# Nanobody design against a single-stranded DNA-binding protein

The target is a single-stranded DNA-binding protein from Flavobacteriales.

Target sequence: MAGSINKVILVGNLGKDPELLNFENGGSILKFAIATSENYLDKEGFKKEKTEWHNIVFRSPKMIEIGQKYLKKGDKIYVEGKIRSSQWVDNNNQNRYSFEIAADSMTMLGSKHNNFQKNETQDVKDSAKDDLPF

Starting nanobody, numbered sequentially along the chain: EVKLVESGGGLVQPGGSLRLSCAASGSILSFDLMGWYRQTPGKQRDLVADILRNGATAYGDSVKGRFTISRDNTKNTVYLQMNSLKPEDTAVYYCYGWQWTDVEYWGQGTQVTVSS

Predicted structure:
Amino acid sequence: MAGSINKVILVGNLGKDPELLNFENGGSILKFAIATSENYLDKEGFKKEKTEWHNIVFRSPKMIEIGQKYLKKGDKIYVEGKIRSSQWVDNNNQNRYSFEIAADSMTMLGSKHNNFQKNETQDVKDSAKDDLPF
Amino acid sequence: EVKLVESGGGLVQPGGSLRLSCAASGSILSFDLMGWYRQTPGKQRDLVADILRNGATAYGDSVKGRFTISRDNTKNTVYLQMNSLKPEDTAVYYCYGWQWTDVEYWGQGTQVTVSS
Repeated sequence: MAGSINKVILVGNLGKDPELLNFENGGSILKFAIATSENYLDKEGFKKEKTEWHNIVFRSPKMIEIGQKYLKKGDKIYVEGKIRSSQWVDNNNQNRYSFEIAADSMTMLGSKHNNFQKNETQDVKDSAKDDLPF
Repeated sequence: EVKLVESGGGLVQPGGSLRLSCAASGSILSFDLMGWYRQTPGKQRDLVADILRNGATAYGDSVKGRFTISRDNTKNTVYLQMNSLKPEDTAVYYCYGWQWTDVEYWGQGTQVTVSS
């Protein structure tokens, strides 16, 4: 450590089911976006809400496996990670930048039992109630 | 150092039941995921079931509806209830623990044999 900190902490909801990307070299990543929202007052004193989207990437094989098995659209999660940037030159010879959060850890928030199911049941077992997130 | 110790294996007839236990020498709250794998000779270990810290569970396709994973944090123990056992469930069953630091812990294994 050269005396710097690169740390991101987010609590937010998945916008879509995670997407698995496989590379030709045999590596994989799992990608998804989470939304965070905050309230503020506009210049007229009305409450407004601003939503930010954050691109999350899982790179370790076990994290990818857990994400595929447990994460779905709408889930609320706590994520810790590091911000990473990428640069490239597009087809119009312009520099492009993207940012992602390379996740180091994740905790699912909320309860699977409190969501009402509208479809016929699959063979999904209830989990034991031990600890709740946060 | 955390150690995982399985118990509850044995010989059972087809259609029978067994309950496996995995006791941790430390708190199971130190694990972000715990679970059970099984292995037959000459094959890789296959996922049977796992459970997250928040209680969410997942199962291998061949055991869904027959097996149930659960945890008891006060006893530092994870359980696998195995019902409607079949001969193809015969294997060594391993307790597994994982932390976000990407550190894996394996138990010694317990033999389950389903035979008529």

Nothing here was measured in a laboratory: all structures and effects on binding are computational predictions.

## The surface around the target's Ile66 and Tyr70

What does Leu33→Asn do in the binder's CDR1, where the leucine rests against the target's Ile66? By the model, this variant is far less likely to bind than the reference, meaning the best design so far, here the starting one. It has no reliable docked position, probably because a polar amide is a poor partner for isoleucine. Leu33 stays.

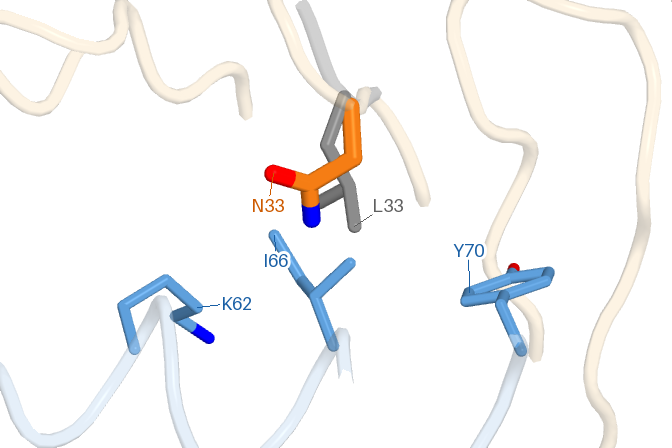
Leu33→Asn laid onto the reference pose, with the old side chain gray, the new one orange and the target's Lys62, Ile66 and Tyr70 blue. Throughout, dashed lines are the polar contacts of just the one model drawn; the text counts only contacts that most of the models share.

How do Leu29→Tyr and Thr57→Ile fare together? Leu29 in CDR1 has no consistent contact with the target, and Thr57 in CDR2 only grazes its Tyr70. The variant is inferior by the score and is dropped. Tyr29 finds no steady partner and Ile57 makes the same light touch, so the contacts do not explain the loss.

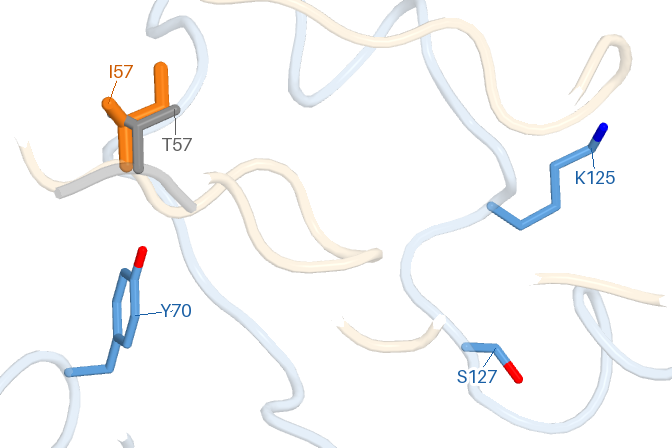
Thr57→Ile with the target's Tyr70, Lys125 and Ser127.

What follows from Ala56→Lys, at a CDR2 position that lies against the target's Tyr70? The score is about level, and the reference stands. Lysine keeps that contact and forms a salt bridge with the target's Asp75, while a shift in pose brings the binder's Leu33 onto Tyr70 too. An exposed salt bridge may only repay the cost of taking water from its charges.

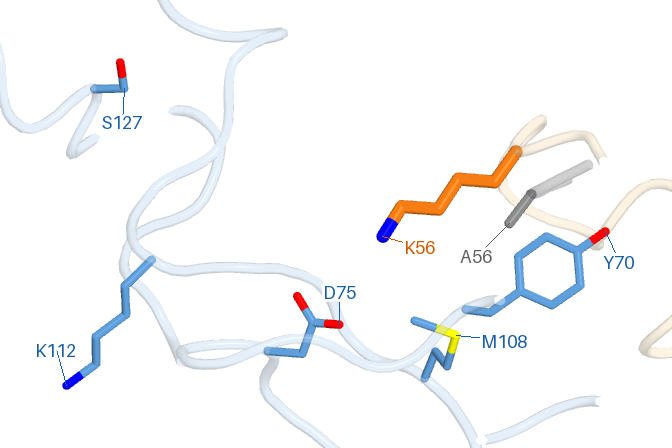
Ala56→Lys with the target's Tyr70, Asp75 and Met108.

What is the effect of Leu52→Gly in CDR2, where leucine packs against the target's Tyr70 and Met108? The model finds this variant much less likely to bind and cannot place it with confidence. Glycine presumably leaves a gap in the hydrophobic contact and may loosen the loop as well. The substitution is discarded.

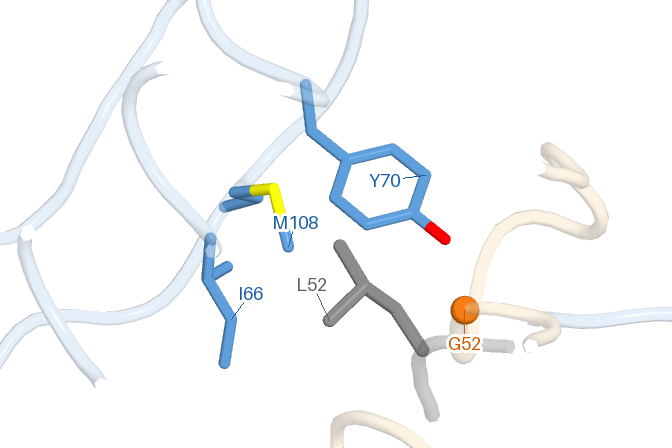
Leu52→Gly with the target's Ile66, Tyr70 and Met108.

What happens with Thr57→Trp, given that threonine only brushes the target's Tyr70? The variant is about as likely to bind, by the model, and is not adopted. The pose moves, yet even the large indole ring stays at the margin of Tyr70, suggesting that this position has room for bulk but no pocket to reward it.

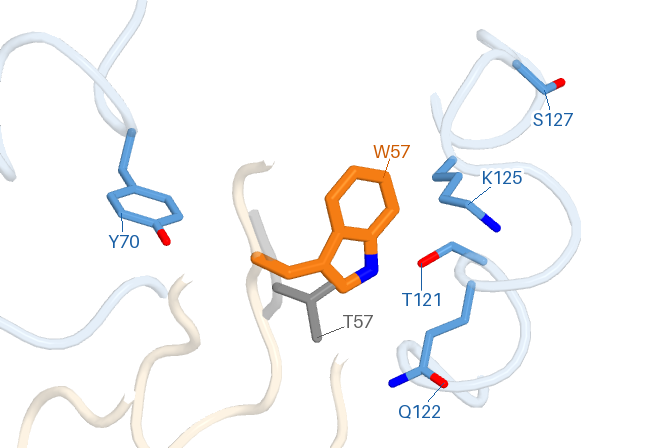
Thr57→Trp with the target's Tyr70, Thr121, Gln122 and Lys125.

What if Ala56→Lys is combined with Ala58→Gly? Both CDR2 alanines lie against the target's Tyr70, and Ala58 also makes a backbone hydrogen bond with it. By the score the pair is inferior, so both alanines remain. In a shifted pose, Lys56 reaches the target's Tyr70, Met108 and Asp75, while Gly58 keeps the hydrogen bond but loses the packing. Since Lys56 alone was neutral, the missing methyl group or added flexibility at 58 is the likelier cause.

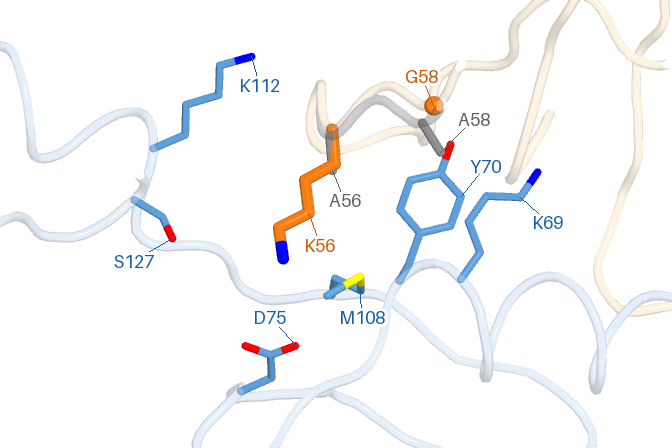
Ala56→Lys and Ala58→Gly with the target's Lys69, Tyr70, Asp75 and Met108.

## The target's Lys62, Lys69 and their neighbors

How does the binder respond to Thr57→Arg with Tyr96→Asn? Thr57 skims the target's Tyr70, while Tyr96 in CDR3 both packs against and hydrogen-bonds to the target's Lys62. This variant is less likely to bind, by the model, and is set aside. The pose shifts, Arg57 brushes Tyr70 and the target's tail from Asn115 to Asn119, and the binder's Glu104 gains a salt bridge with Lys62. Asn96 hardly reaches that lysine, which may explain the loss, though neither substitution is tested alone.

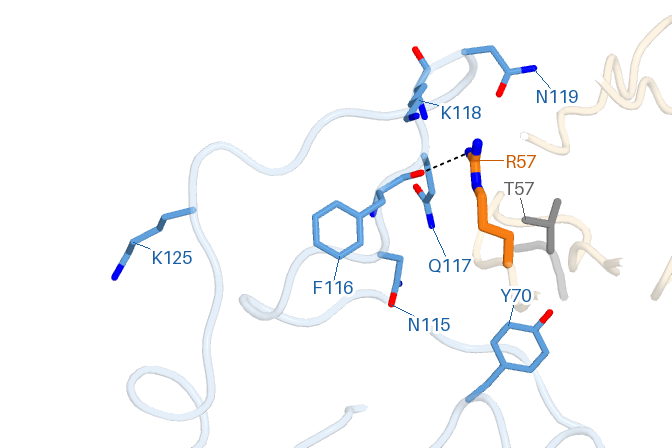
Thr57→Arg with the target's Tyr70 and Asn115 through Asn119.

What comes of Tyr59→Asp, at a CDR2 position with no stable target contact? The score is essentially unchanged, and Tyr59 is retained. Although the pose shifts, aspartate finds no lasting partner either, so the position seems to lie outside this design's interface.

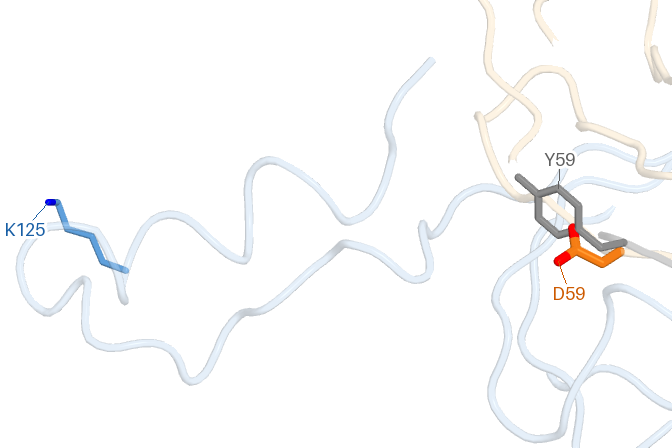
Tyr59→Asp with the target's Lys125.

What does Asp50→Ala do in CDR2? The aspartate forms a salt bridge with the target's Lys69 and hydrogen-bonds with Tyr70, including through the backbone, while sitting near the like charge of the target's Glu65. The variant is inferior by the score, and no dependable pose emerges. The polar links apparently outweigh any repulsion from Glu65, and Asp50 stays.

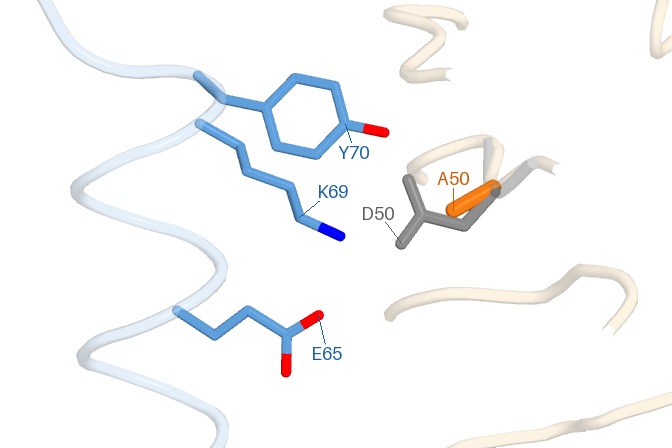
Asp50→Ala laid onto the reference pose, with the target's Glu65, Lys69 and Tyr70.

What about Leu52→Met together with Ala58→Tyr? Leu52 sits against the target's Tyr70 and Met108, and Ala58 meets Tyr70 through packing and a backbone hydrogen bond. By the model the pair is more likely to bind, and it becomes the reference. Met52 lies on the target's Ile66 and Tyr70, while Tyr58 preserves the alanine's contacts and extends to Lys69. A flexible hydrophobic chain and a broad ring may cover this helix more fully, but their contributions cannot be separated.

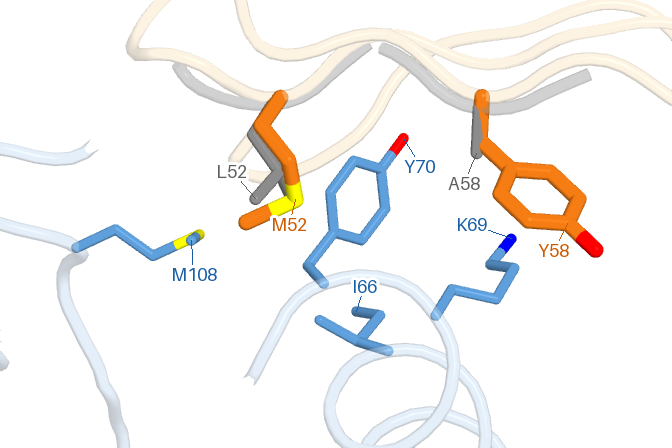
Leu52→Met and Ala58→Tyr with the target's Ile66, Lys69, Tyr70 and Met108.

How do Tyr96→Asp and Trp98→Asp affect CDR3? Tyr96 packs and hydrogen-bonds with the target's Lys62, and Trp98 covers its Lys62, Met63 and Ile66. The variant is far inferior by the score, lacks a credible pose and is rejected. Although lysine is positive, its hydrocarbon stem and these neighbors offer a largely greasy surface, which short, charged aspartates probably cover poorly.

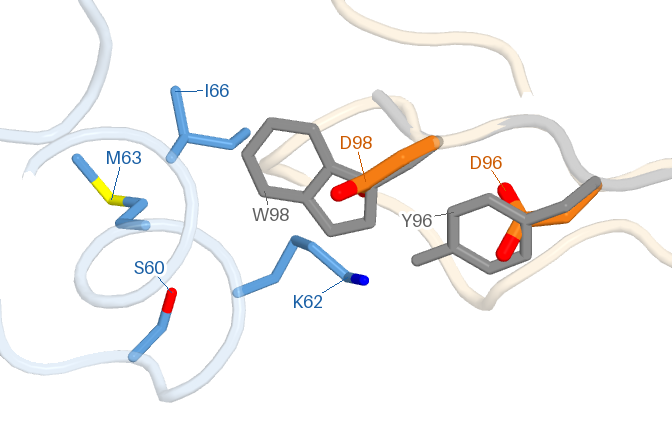
Tyr96→Asp and Trp98→Asp laid onto the reference pose, with the target's Ser60, Lys62, Met63 and Ile66.

## CDR2 and the edge of the site

What is the effect of Thr57→Ser, which removes a methyl group from a residue just touching the target's Tyr70? The variant is superior by the score and takes over as the reference. Ser57 lightly meets Tyr70 and the target's His113, Asn114 and Asn115, and the binder's Ala56 now also packs against the target's Met108. Losing the branch may let the loop settle closer, although such faint contacts leave the reason uncertain.

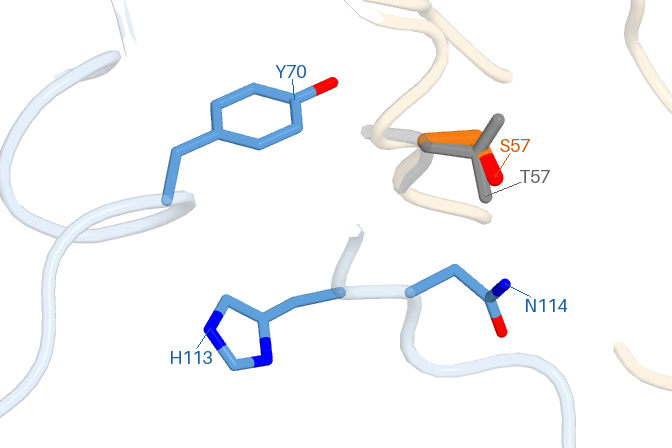
Thr57→Ser, with the old binder laid onto the new pose beside the target's Tyr70, His113 and Asn114.

How does Ala56→Leu fare alongside Tyr59→Glu? Ala56 rests on the target's Tyr70 and Met108, and in this reference Tyr59 packs against the target's Phe116 and makes a backbone hydrogen bond with Asn115. The model rates the variant less likely to bind, so neither substitution is kept. Leu56 has the same partners as alanine, Glu59 has no steady ones, and the binder's Tyr58 loses its backbone bond with Tyr70. Either change could have unsettled the loop; the earlier neutral Asp59 replaced a tyrosine with no stable contacts to lose.

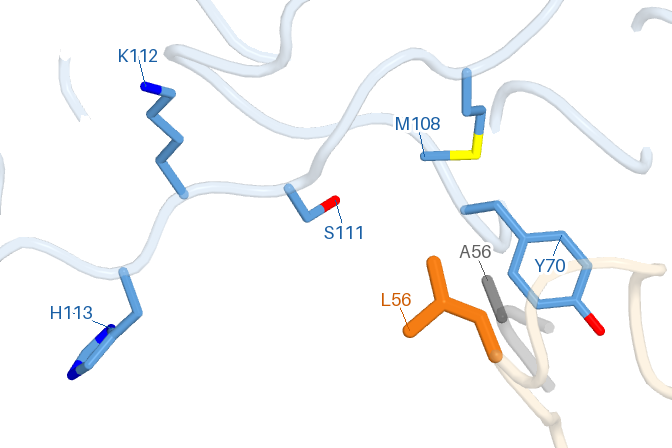
Ala56→Leu with the target's Tyr70, Met108 and Lys112.

What results from Ser57→Thr with Tyr96→Gln? Ser57 skims the target's Tyr70 and His113 to Asn115, while Tyr96 holds the target's Lys62 by packing and a hydrogen bond. The variant is inferior by the score, and the reference holds. Thr57 grazes only Tyr70, the binder's Ala56 leaves the target's Met108, and Gln96 scarcely meets Lys62. Undoing the favorable serine probably costs something, so the effect of glutamine itself remains unclear.

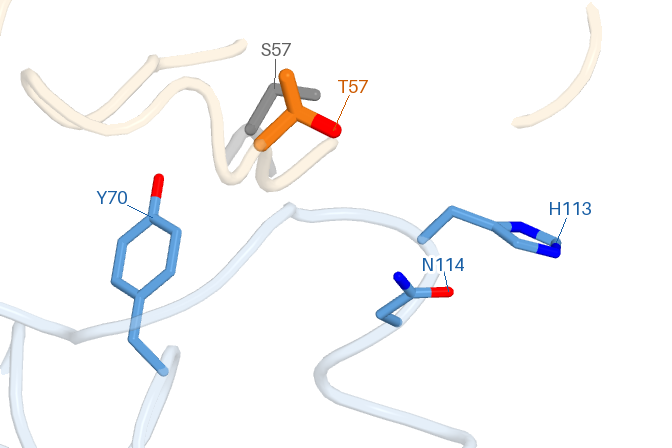
Ser57→Thr with the target's Tyr70, His113 and Asn114.

What does Asn54→Leu do in CDR2, where asparagine lightly touches the target's Met108, Gly110 and Lys112? By the model, binding is about equally likely, and Asn54 remains. The pose shifts, placing Leu54 against the target's Thr107 and the binder's framework Leu47 against the target's Lys69. These peripheral contacts seem to offer an alternative fit with no net advantage.

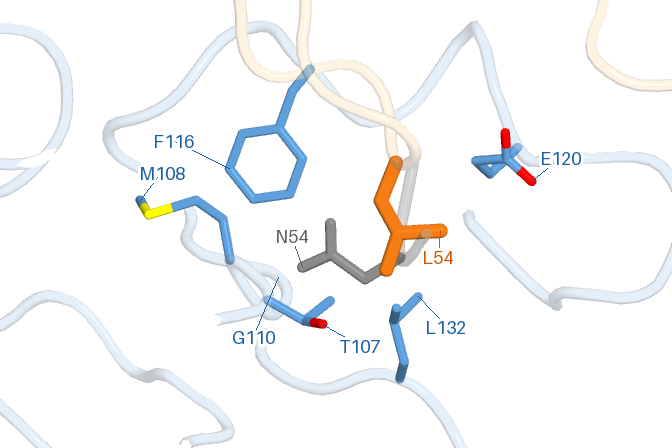
Asn54→Leu with the target's Thr107, Met108 and Gly110.

What happens with Tyr58→Glu? The tyrosine lies against the target's Lys69, Tyr70 and Asn115 and has a backbone hydrogen bond with Tyr70. The variant roughly ties on the score, so Tyr58 is kept. Glutamate preserves the bond and the packing on Lys69 and Tyr70, suggesting that a ring is not essential. Elsewhere, the binder's Trp100 trades the target's Ser105 for Phe58, Gly67 and Met108, while the binder's Met52 and Ala56 lose Ile66 and Met108, respectively.

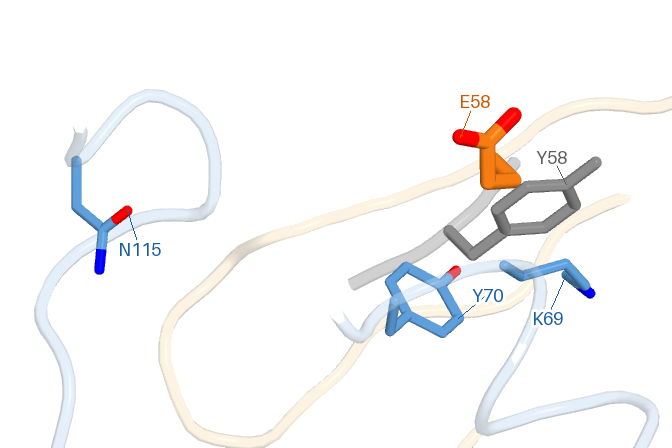
Tyr58→Glu with the target's Lys69, Tyr70 and Asn115.

## CDR3 against the helix

How does Trp98→Tyr change a CDR3 position that covers the target's Lys62, Met63 and Ile66? The variant is more likely to bind, by the model, and becomes the reference. Tyr98 stays on Lys62 and Ile66 but gives up Met63, and the binder's Asp102 gains a hydrogen bond to the target's Ser60. The smaller ring may keep the useful aromatic cover while letting the loop sit more comfortably.

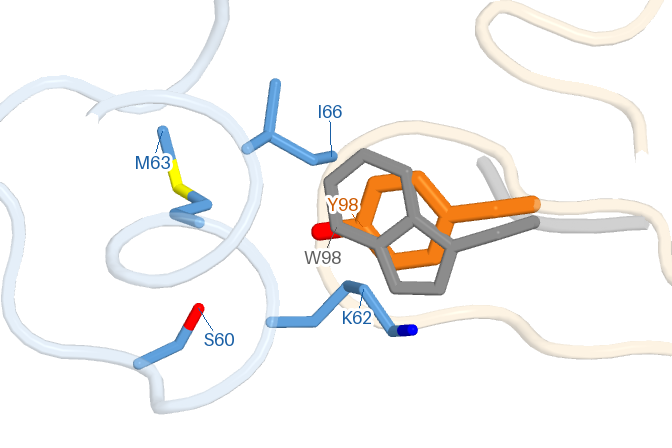
Trp98→Tyr with the target's Ser60, Lys62, Met63 and Ile66.

## What the target asks of a binder

The best design overall carries Leu52→Met, Thr57→Ser, Ala58→Tyr and Trp98→Tyr. It is far superior to the starting nanobody by the score, though its predicted interface is only moderately confident.

Final sequence: EVKLVESGGGLVQPGGSLRLSCAASGSILSFDLMGWYRQTPGKQRDLVADIMRNGASYYGDSVKGRFTISRDNTKNTVYLQMNSLKPEDTAVYYCYGYQWTDVEYWGQGTQVTVSS

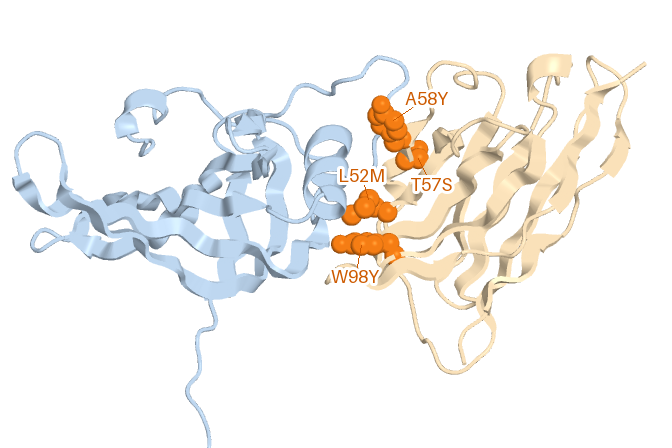
The whole final complex, with the target pale blue, the binder pale orange and the side chains that differ from the start as orange spheres.

The predictions favor hydrophobic cover for the target's Ile66, Tyr70 and Met108, supplied by leucine at binder position 33 and methionine at 52, with Ala56 alongside. They favor aspartate at 50, paired with the target's Lys69 and Tyr70. At 58, tyrosine and glutamate both serve, each packing against those same residues, and at 57 serine does better than threonine.

Around the target's Lys62, the model prefers aromatic side chains, with tyrosines at binder positions 96 and 98. The binder's framework Tyr37 hydrogen-bonds to that lysine, and its Trp100 packs against the target's Met63, Ile66, Ser105 and Met106 while bonding to the Met106 backbone. Neither Tyr37 nor Trp100 was varied, so their importance is inferred from contacts alone.

The predictions argue most strongly against asparagine at binder position 33, glycine at 52 and paired aspartates at 96 and 98. Alanine at 50 is also disfavored, as are the combinations containing glycine at 58 or an amide at 96. Extra bulk or a new salt bridge at the rim brings no computed gain by itself, so the priority is a close fit over the target's surface from Lys62 to Tyr70.